Side-chain preferences of a minibinder against a DUF2237 protein

A loop tyrosine, with a histidine and an arginine close by in sequence, is the landmark of this site on a bacterial DUF2237 domain-containing protein. Other loops supply several phenylalanines, and a 63-residue minibinder with three helices lies across them. All structures and binding effects described here are computed predictions, not measurements.

Target sequence: MSEQKNVLGTALKSCCLKPKTGFYRDGFCRTDNHDYGRHVVCAIMTQEFLEYTASRGNDLSTPNPFFDFLGLKPGDKWCLCALRWLEAYQNGVAPEVVLESTHQSALDVIKKEYLFEKAYSNVNA

Starting binder: QTLIEKQIKLAEKLYDEIIEYLKAVKKGGKKKPFPPYLRKRVKKIVKKGKNMSRKQFLKWYFL

Computed backbone of the complex, before any changes:
């Protein structure tokens, strides 16, 4: 489990532990073949992205206590579904990504150039 | 957009399998194993409420 790698080829770091994000809700953008959403992109929420992705049917802002989900606000980190991040990127509203916490398999559907363009830190890979 | 719809359809099929599993357990019939990768997440939600709708499941699954 701790041996999954990020897009830099190093050990995957946690994305958000409060609240715990990720497909397994363990704070990491870990994935497997049954994670159909590919919750692999650790992104930092913006107001613009949250509004955009909600308009596309991906409401991440509304709290839902039934799921222990508090709703995301600008500044929160979350393991986004890869195609939702790509959709936002193609429409000019993708949030910044934490590369060390973004699972290597994000590259299966998102060009490396796009992710690195939106890197939260300027660390070259 | 079409790829996101494909992901949603896969999740809808999974919801149907979960509902059929729950029906089989209620009737005392043969029980297919609950998929291991979902056991932790779905067991918590199933214990809280047996009436999770398709719409609620999809919202939960893709958060």

At the start, the binder's first helix rests on target Tyr36, Leu83 and Arg84. Its second runs from target Phe23 to Phe66, Phe67 and Asp68, while the third and the chain end meet target Phe23, Tyr36, Gly37, Phe67, Phe69 and Cys81. Substitutions are always in the binder, and each set is made on the best design so far.

1. Gln7Ser, Tyr37Gly, Tyr61Glu and Phe62Arg alter all three helices. Gln7 contacts target Tyr36 and Leu83, Tyr37 and Tyr61 share target Phe23, and Phe62 covers target Gly37 and Cys81. The design ranks lower than the start. Ser7, Gly37 and Arg62 only graze the target, and Glu61 makes hydrogen bonds but sits near target Asp35. Lost packing and charge repulsion probably both contribute.

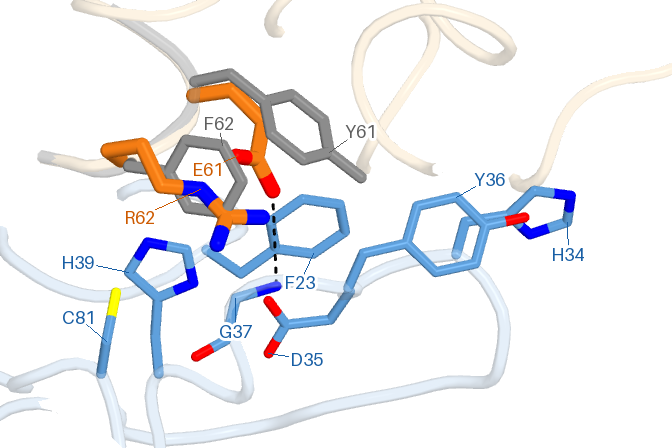
Tyr61Glu and Phe62Arg near target Asp35, Gly37 and Cys81, with old side chains gray, new ones orange and target residues blue. Dashes in these pictures mark polar contacts in a single prediction; the text counts only contacts that most of the models share.

2. Leu3Ile, Phe62Tyr and Leu63Ala change both ends of the chain. Leu3 brushes target Leu83, Phe62 lies on target Gly37 and Cys81, and Leu63 meets target Phe69. This design ranks far lower. It cannot be placed reliably on the target, so blaming the added hydroxyl or the shortened terminal side chain would be conjecture.

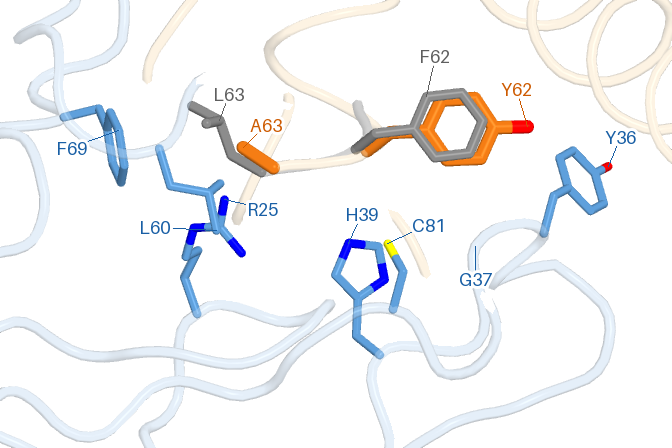
Leu63Ala and Phe62Tyr beside target Gly37, Phe69 and Cys81.

3. Arg41Val accompanies Phe62Gln. Arg41, in the second helix, leans on target Phe23 and hydrogen-bonds to its backbone, though close to the like-charged target Arg25; Phe62 covers target Gly37 and Cys81. A weaker binder is expected. Val41 holds no lasting contact, Gln62 makes only glancing ones, and binder Lys48 loses its salt bridge to target Asp68. Any relief from repulsion seems outweighed by the lost contacts.

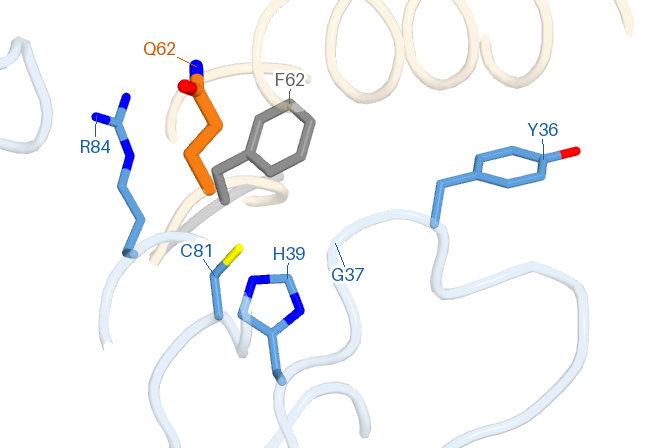
Phe62Gln with target Gly37, His39, Cys81 and Arg84.

4. Gln7Glu and Tyr61His replace residues that both lie against target Tyr36. Gln7 also hydrogen-bonds to that tyrosine's backbone, and Tyr61 to the backbone of target His34. The design ranks higher, and both substitutions carry forward. Glu7 retains its packing and forms a salt bridge with target Arg38, while His61 stays against target Phe23 and hydrogen-bonds to target Tyr36 and His39. The new charge pair is a plausible cause, although neither change is tested alone.

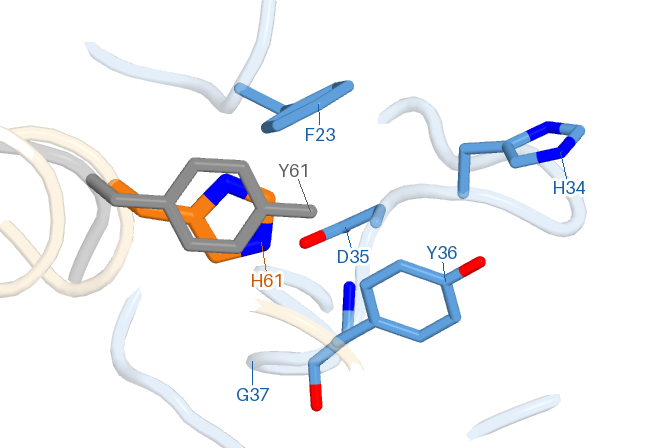
Tyr61His among target Phe23, His34 and Tyr36.

5. Leu10Tyr, Ala11Leu, Lys40Met and Phe62Ile come together. Leu10 rests on target Tyr36, which Ala11 just reaches; Lys40 lies along target Tyr24, and Phe62 over target Gly37 and Cys81. The result is expected to be a much weaker binder, with no dependable binding geometry. Crowding around the target tyrosine or a poorly fitting branched isoleucine is possible, but there are no contacts to check.

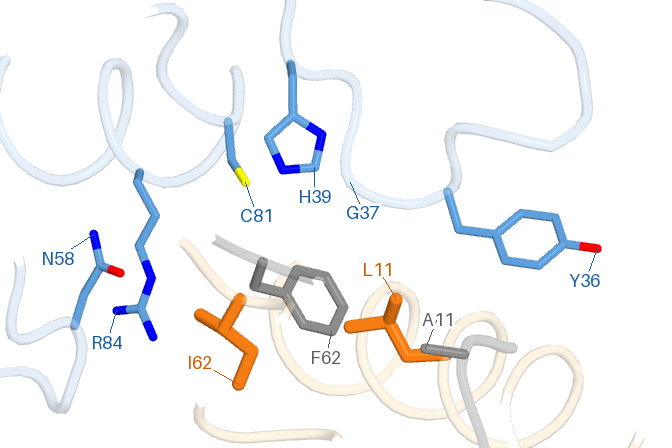
Phe62Ile and Ala11Leu near target Tyr36, Gly37 and Cys81.

6. Ala11Val, Lys48Asn, His61Thr and Phe62Ile span the interface. Ala11 skims target Tyr36, Lys48 pairs with target Asp68, and the rings of His61 and Phe62 cover target Phe23, Tyr36, Gly37 and Cys81. The design ranks far lower, and its placement is uncertain. Exchanging adjacent rings for short, branched side chains may remove too much contact surface.

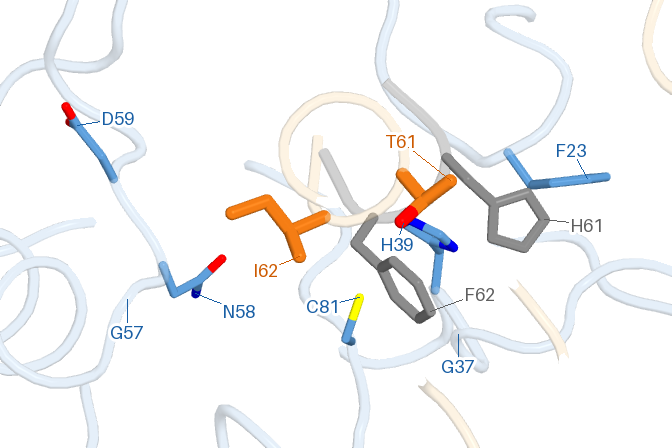
His61Thr and Phe62Ile with target Phe23, Gly37, His39 and Cys81.

7. Tyr37Asn, Lys48His and Leu63Phe affect Tyr37's contact with target His34, Lys48's salt bridge to target Asp68, and Leu63's contacts with target Phe69 and Trp78. This combination ranks lower. Asn37 gains hydrogen bonds to target Tyr24 and Asp32, and Phe63 reaches target Asn64 and Phe67. However, the salt bridge and the backbone bond to target Trp78 disappear, which may cost more than the additions return.

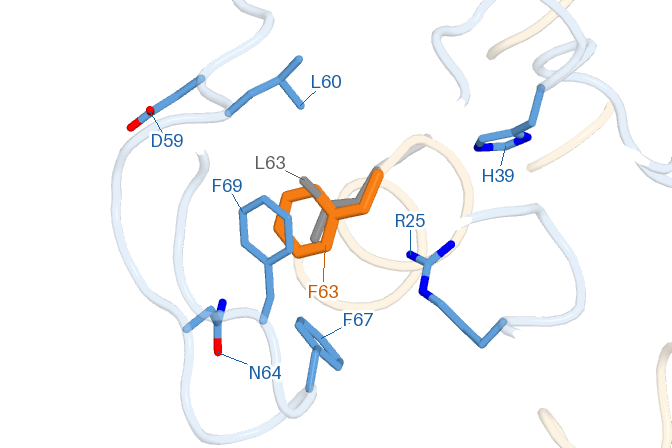
Leu63Phe beside target Asn64, Phe67 and Phe69.

8. Leu3Val and Leu14Pro fall in the first helix, where Leu3 grazes target Leu83 and Leu14 rests on target Tyr36. A much weaker binder is predicted. Both new residues contact those same partners, but binder Glu7 no longer lies against target Tyr36. Proline lacks the amide hydrogen that a helix needs, so distortion of the helix is a likely explanation.

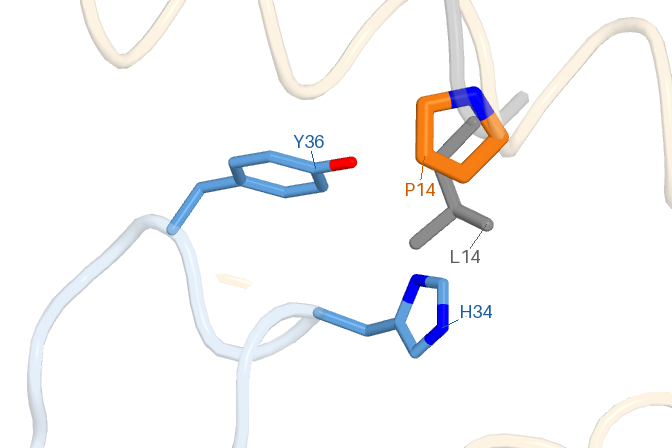
Leu14Pro next to target His34 and Tyr36.

9. Phe34Leu, Pro35Ser, Tyr37Gly and Leu38Met remodel the binder's first loop and the start of its second helix. Of the old residues, only Tyr37 has a steady partner, target His34. The design ranks higher and becomes the best design so far. Leu34, Ser35 and Met38 now gather around target His34, while Ser35 and the backbone of binder Gly37 hydrogen-bond to target Asp32. Together, the changes probably let this segment settle closer and offer donors to the carboxylate.

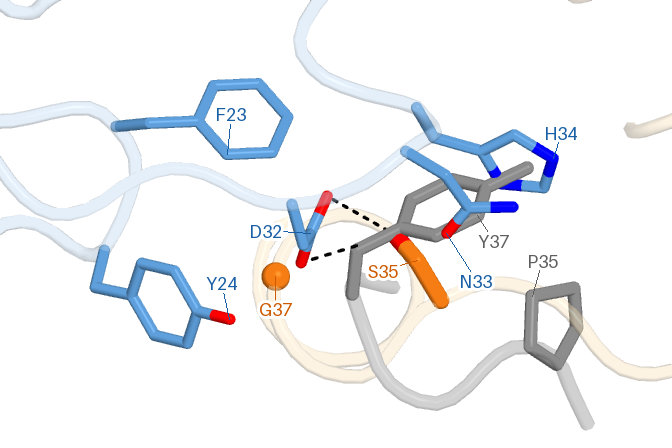
Pro35Ser and Tyr37Gly near target Asp32 and His34, with the old binder laid onto the new pose.

10. Glu7Gln and Leu34Phe restore starting residues, alongside Lys50Arg and Lys59Ile. Glu7 pairs with target Arg38, Leu34 meets target His34, Lys50 lies on target Phe66, and Lys59 brushes target Asn64. The design ranks lower. Phe34 keeps the histidine contact, but Gln7 trades the salt bridge for a hydrogen bond to the backbone of target Tyr36, and Arg50 has no regular partner. That fits a preference for negative charge at binder position 7, without isolating it.

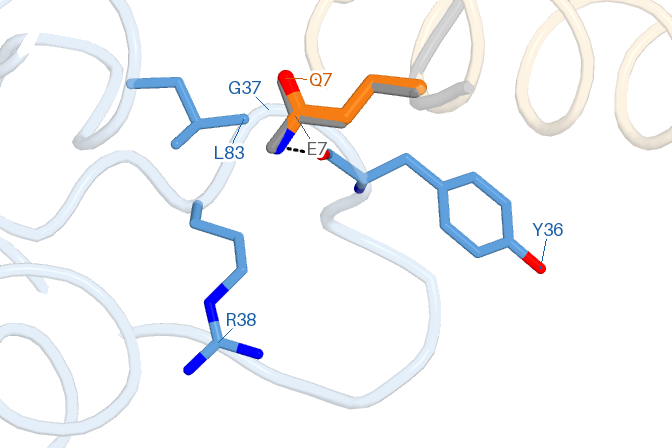
Glu7Gln with target Tyr36, Arg38 and Leu83.

11. Glu17Leu, Met38Gln and Arg41Glu involve the first two helices. Glu17 just reaches target His34, Met38 rests against it, and Arg41 contacts target Phe23 near target Arg25. The expectation is a weaker binder. Glu41 removes the like-charge pairing but loses the hydrogen bond to the backbone of target Phe23. Binder Leu34 and Ser35 also release target His34 and Asp32, respectively, suggesting that a loosened loop is part of the cost.

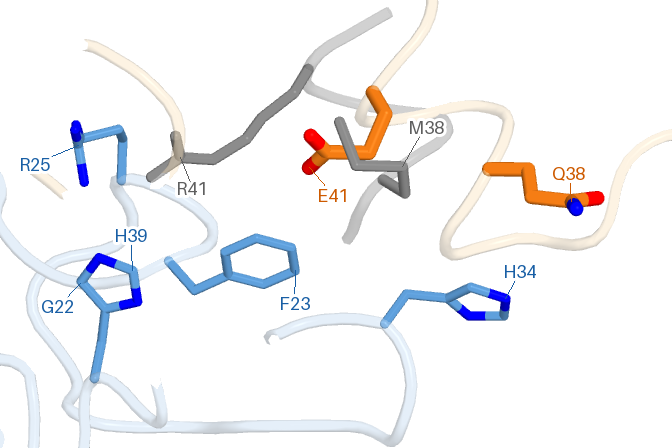
Arg41Glu and Met38Gln near target Phe23, Arg25 and His34.

12. Glu7His is combined with Arg41Glu, replacing the salt-bridge partner of target Arg38 and a hydrogen-bond partner of target Phe23. This design ranks far lower. His7 hydrogen-bonds to target Tyr36 but lacks the salt bridge and the contact with target Leu83, and Glu41 scarcely reaches target Phe23. The binder loop again lets go of target Asp32, which may be a consequence of the shared Arg41Glu.

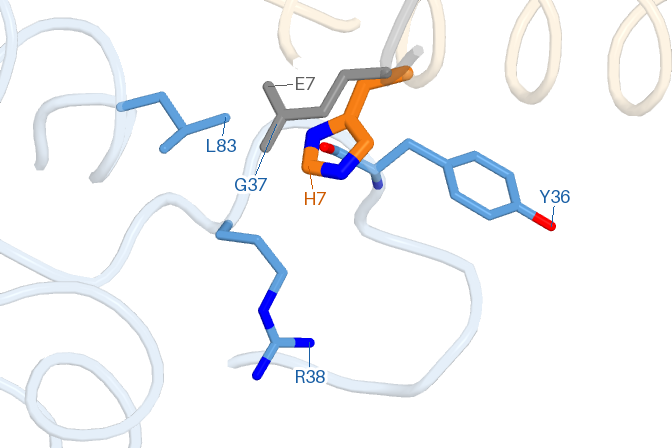
Glu7His beside target Tyr36, Arg38 and Leu83.

13. Ser35Asp and Phe62Tyr change the serine that bonds to target Asp32 and His34, and the ring over target Gly37 and Cys81. Predicted binding is much weaker. Tyr62 keeps those ring contacts, whereas binder Asp35 only skims target His34 and binder Gly37 loses its bond to target Asp32. Repulsion between the aspartates is the likelier culprit, though the tyrosine hydroxyl cannot be cleared.

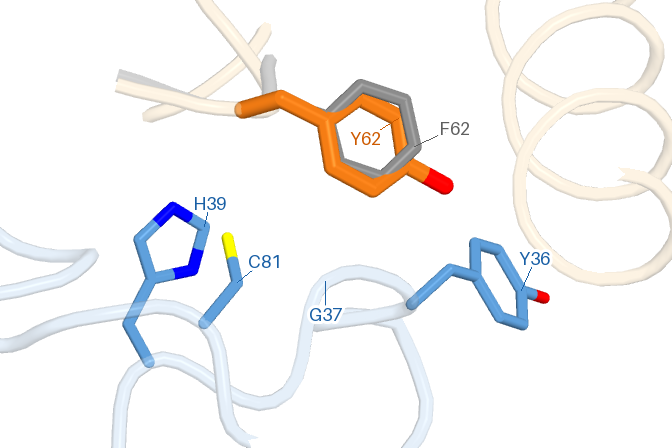
Phe62Tyr with target Tyr36, Gly37 and Cys81.

14. Leu14Thr, His61Met and Leu63Phe are made together. Leu14 lies against target His34 and Tyr36, His61 hydrogen-bonds to both their backbones, and Leu63 meets target Phe69. The design ranks far lower. Thr14 bonds to target Tyr36 but leaves target His34, Met61 retains only its contact with target Phe23, and Phe63 spreads onto target Asn64 and Phe67. Methionine's side chain cannot donate hydrogen bonds, which plausibly accounts for some of the drop.

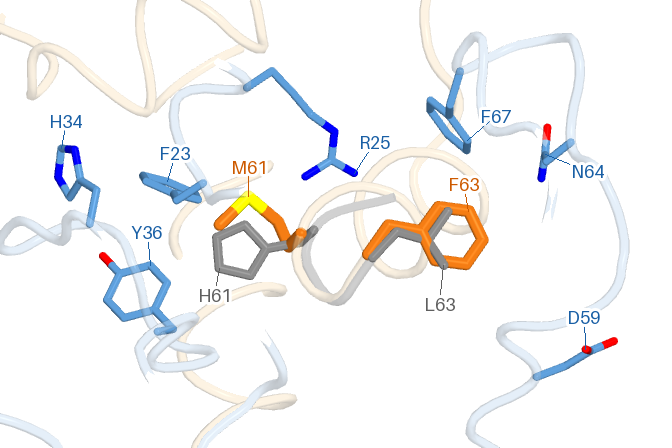
Leu63Phe and His61Met among target Phe23, His34, Tyr36 and Phe67.

15. Lys50Arg, Gln56Glu and His61Tyr lie in or just before the third helix. Lys50 rests on target Phe66, Gln56 grazes target Phe67, and His61 contacts target Phe23 while bonding to target His34, Tyr36 and His39. A stronger binder is expected, and all three are kept. Tyr61 preserves the hydrogen bonds and adds packing against target Tyr36; Arg50 and Glu56 behave much like their predecessors. Binder Met38 also reaches target Phe23, and Leu63 target Phe67, so fuller packing may explain the gain.

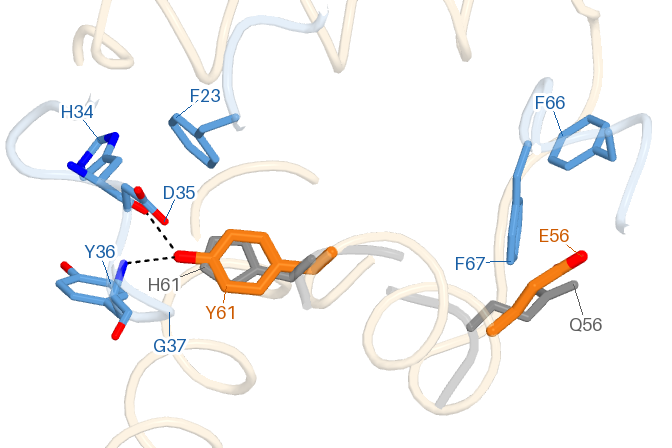
His61Tyr and Gln56Glu with target Phe23, Tyr36 and Phe67.

16. Ile4Asn and Phe62Leu replace hydrophobic residues that sit on target Leu83 and Arg84, and on target Gly37 and Cys81, respectively. The result ranks far lower. Asn4 finds no lasting partner, Leu62 hardly reaches the surface, and binder Glu7 loses its packing against target Tyr36 and Leu83. The first helix appears to lose support when both anchors are altered.

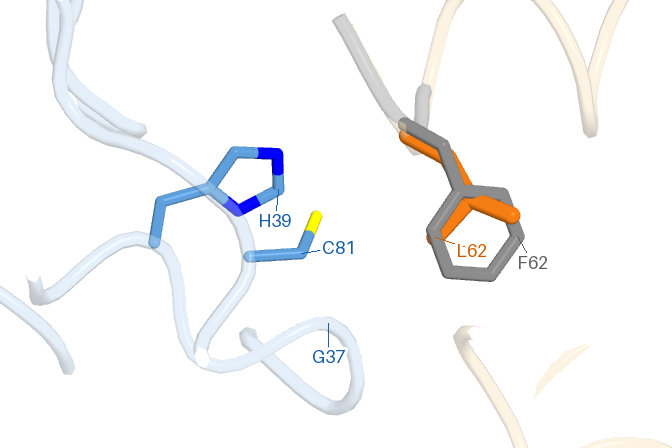
Phe62Leu near target Gly37, His39 and Cys81.

17. Ile18Tyr changes a first-helix residue without a steady target contact, and Tyr61His changes the ring against target Phe23 and Tyr36. The design ranks about the same, so neither is adopted. Tyr18 remains unengaged, and His61 keeps the hydrogen bonds while giving up packing on target Tyr36. Histidine and tyrosine thus seem nearly interchangeable here, which cautions against crediting Tyr61 alone for design 15.

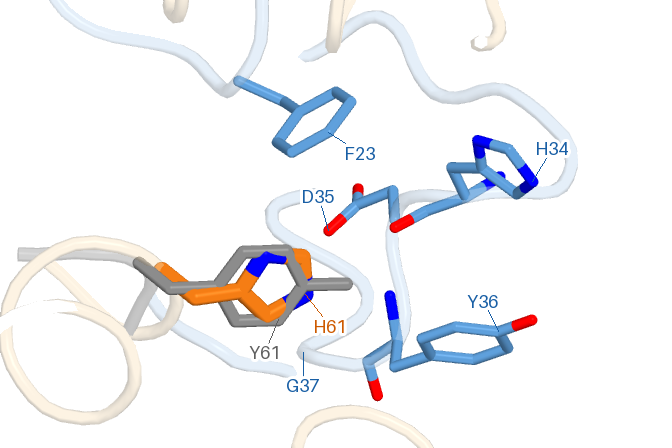
Tyr61His beside target Phe23, His34 and Tyr36.

18. Leu14Phe, Gly37Ser, Lys44Ala and Glu56Asp touch every helix. Leu14 lies on target His34 and Tyr36, and the backbone of binder Gly37 bonds to target Asp32; Lys44 and Glu56 only brush target Arg25 and Phe67, respectively. This is expected to be a much weaker binder. Phe14 keeps both partners and Ser37 bonds to target Asp32, but binder Ser35 loses that aspartate and Leu34 leaves target His34. Added bulk at binder position 14 or 37 may displace the loop.

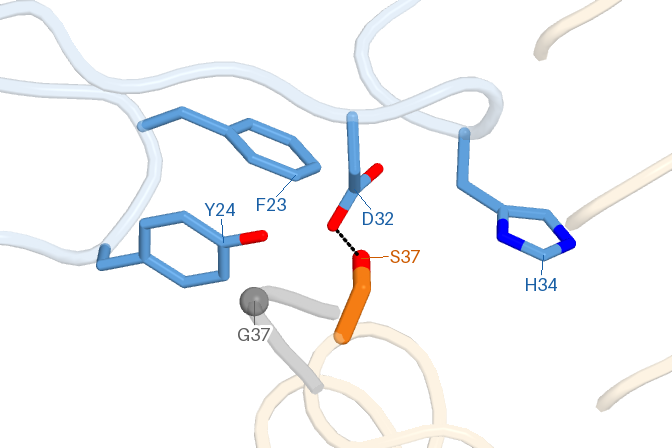
Gly37Ser near target Tyr24, Asp32 and His34.

The best design overall is design 15, which ranks far higher than the start and has a confidently predicted interface. It carries Gln7Glu, Phe34Leu, Pro35Ser, Tyr37Gly, Leu38Met, Lys50Arg and Gln56Glu, with position 61 back at its original tyrosine.

Final binder: QTLIEKEIKLAEKLYDEIIEYLKAVKKGGKKKPLSPGMRKRVKKIVKKGRNMSRKEFLKWYFL

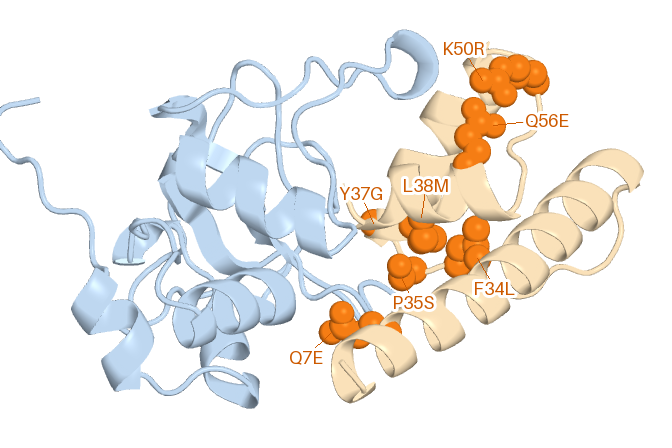
The whole final complex, with the target pale blue, the binder pale orange and side chains that differ from the start as orange spheres.

The predictions favor a binder that surrounds the target loop from Asp32 to His39, although each preference is inferred from grouped substitutions. In the first helix, that means a glutamate at position 7 for target Arg38, a hydrophobic residue at 4 for target Leu83, and leucines at 10 and 14 against target Tyr36. Further along, serine at 35 and glycine at 37 supply hydrogen bonds to target Asp32, while leucine at 34 and methionine at 38 flank target His34. Arginine at 41 against target Phe23 and lysine at 48 beside target Asp68 appear worth keeping.

At the binder's C-terminus, the predictions favor a hydrogen-bonding ring, tyrosine or histidine, at 61, phenylalanine at 62 over target Gly37 and Cys81, and leucine at 63 against target Phe69. Every design that replaces Phe62 ranks lower. Also disfavored are proline within the first helix, acidic side chains at binder positions 35, 41 and 61, and new contacts gained at the price of the loop's hold on target Asp32 and His34.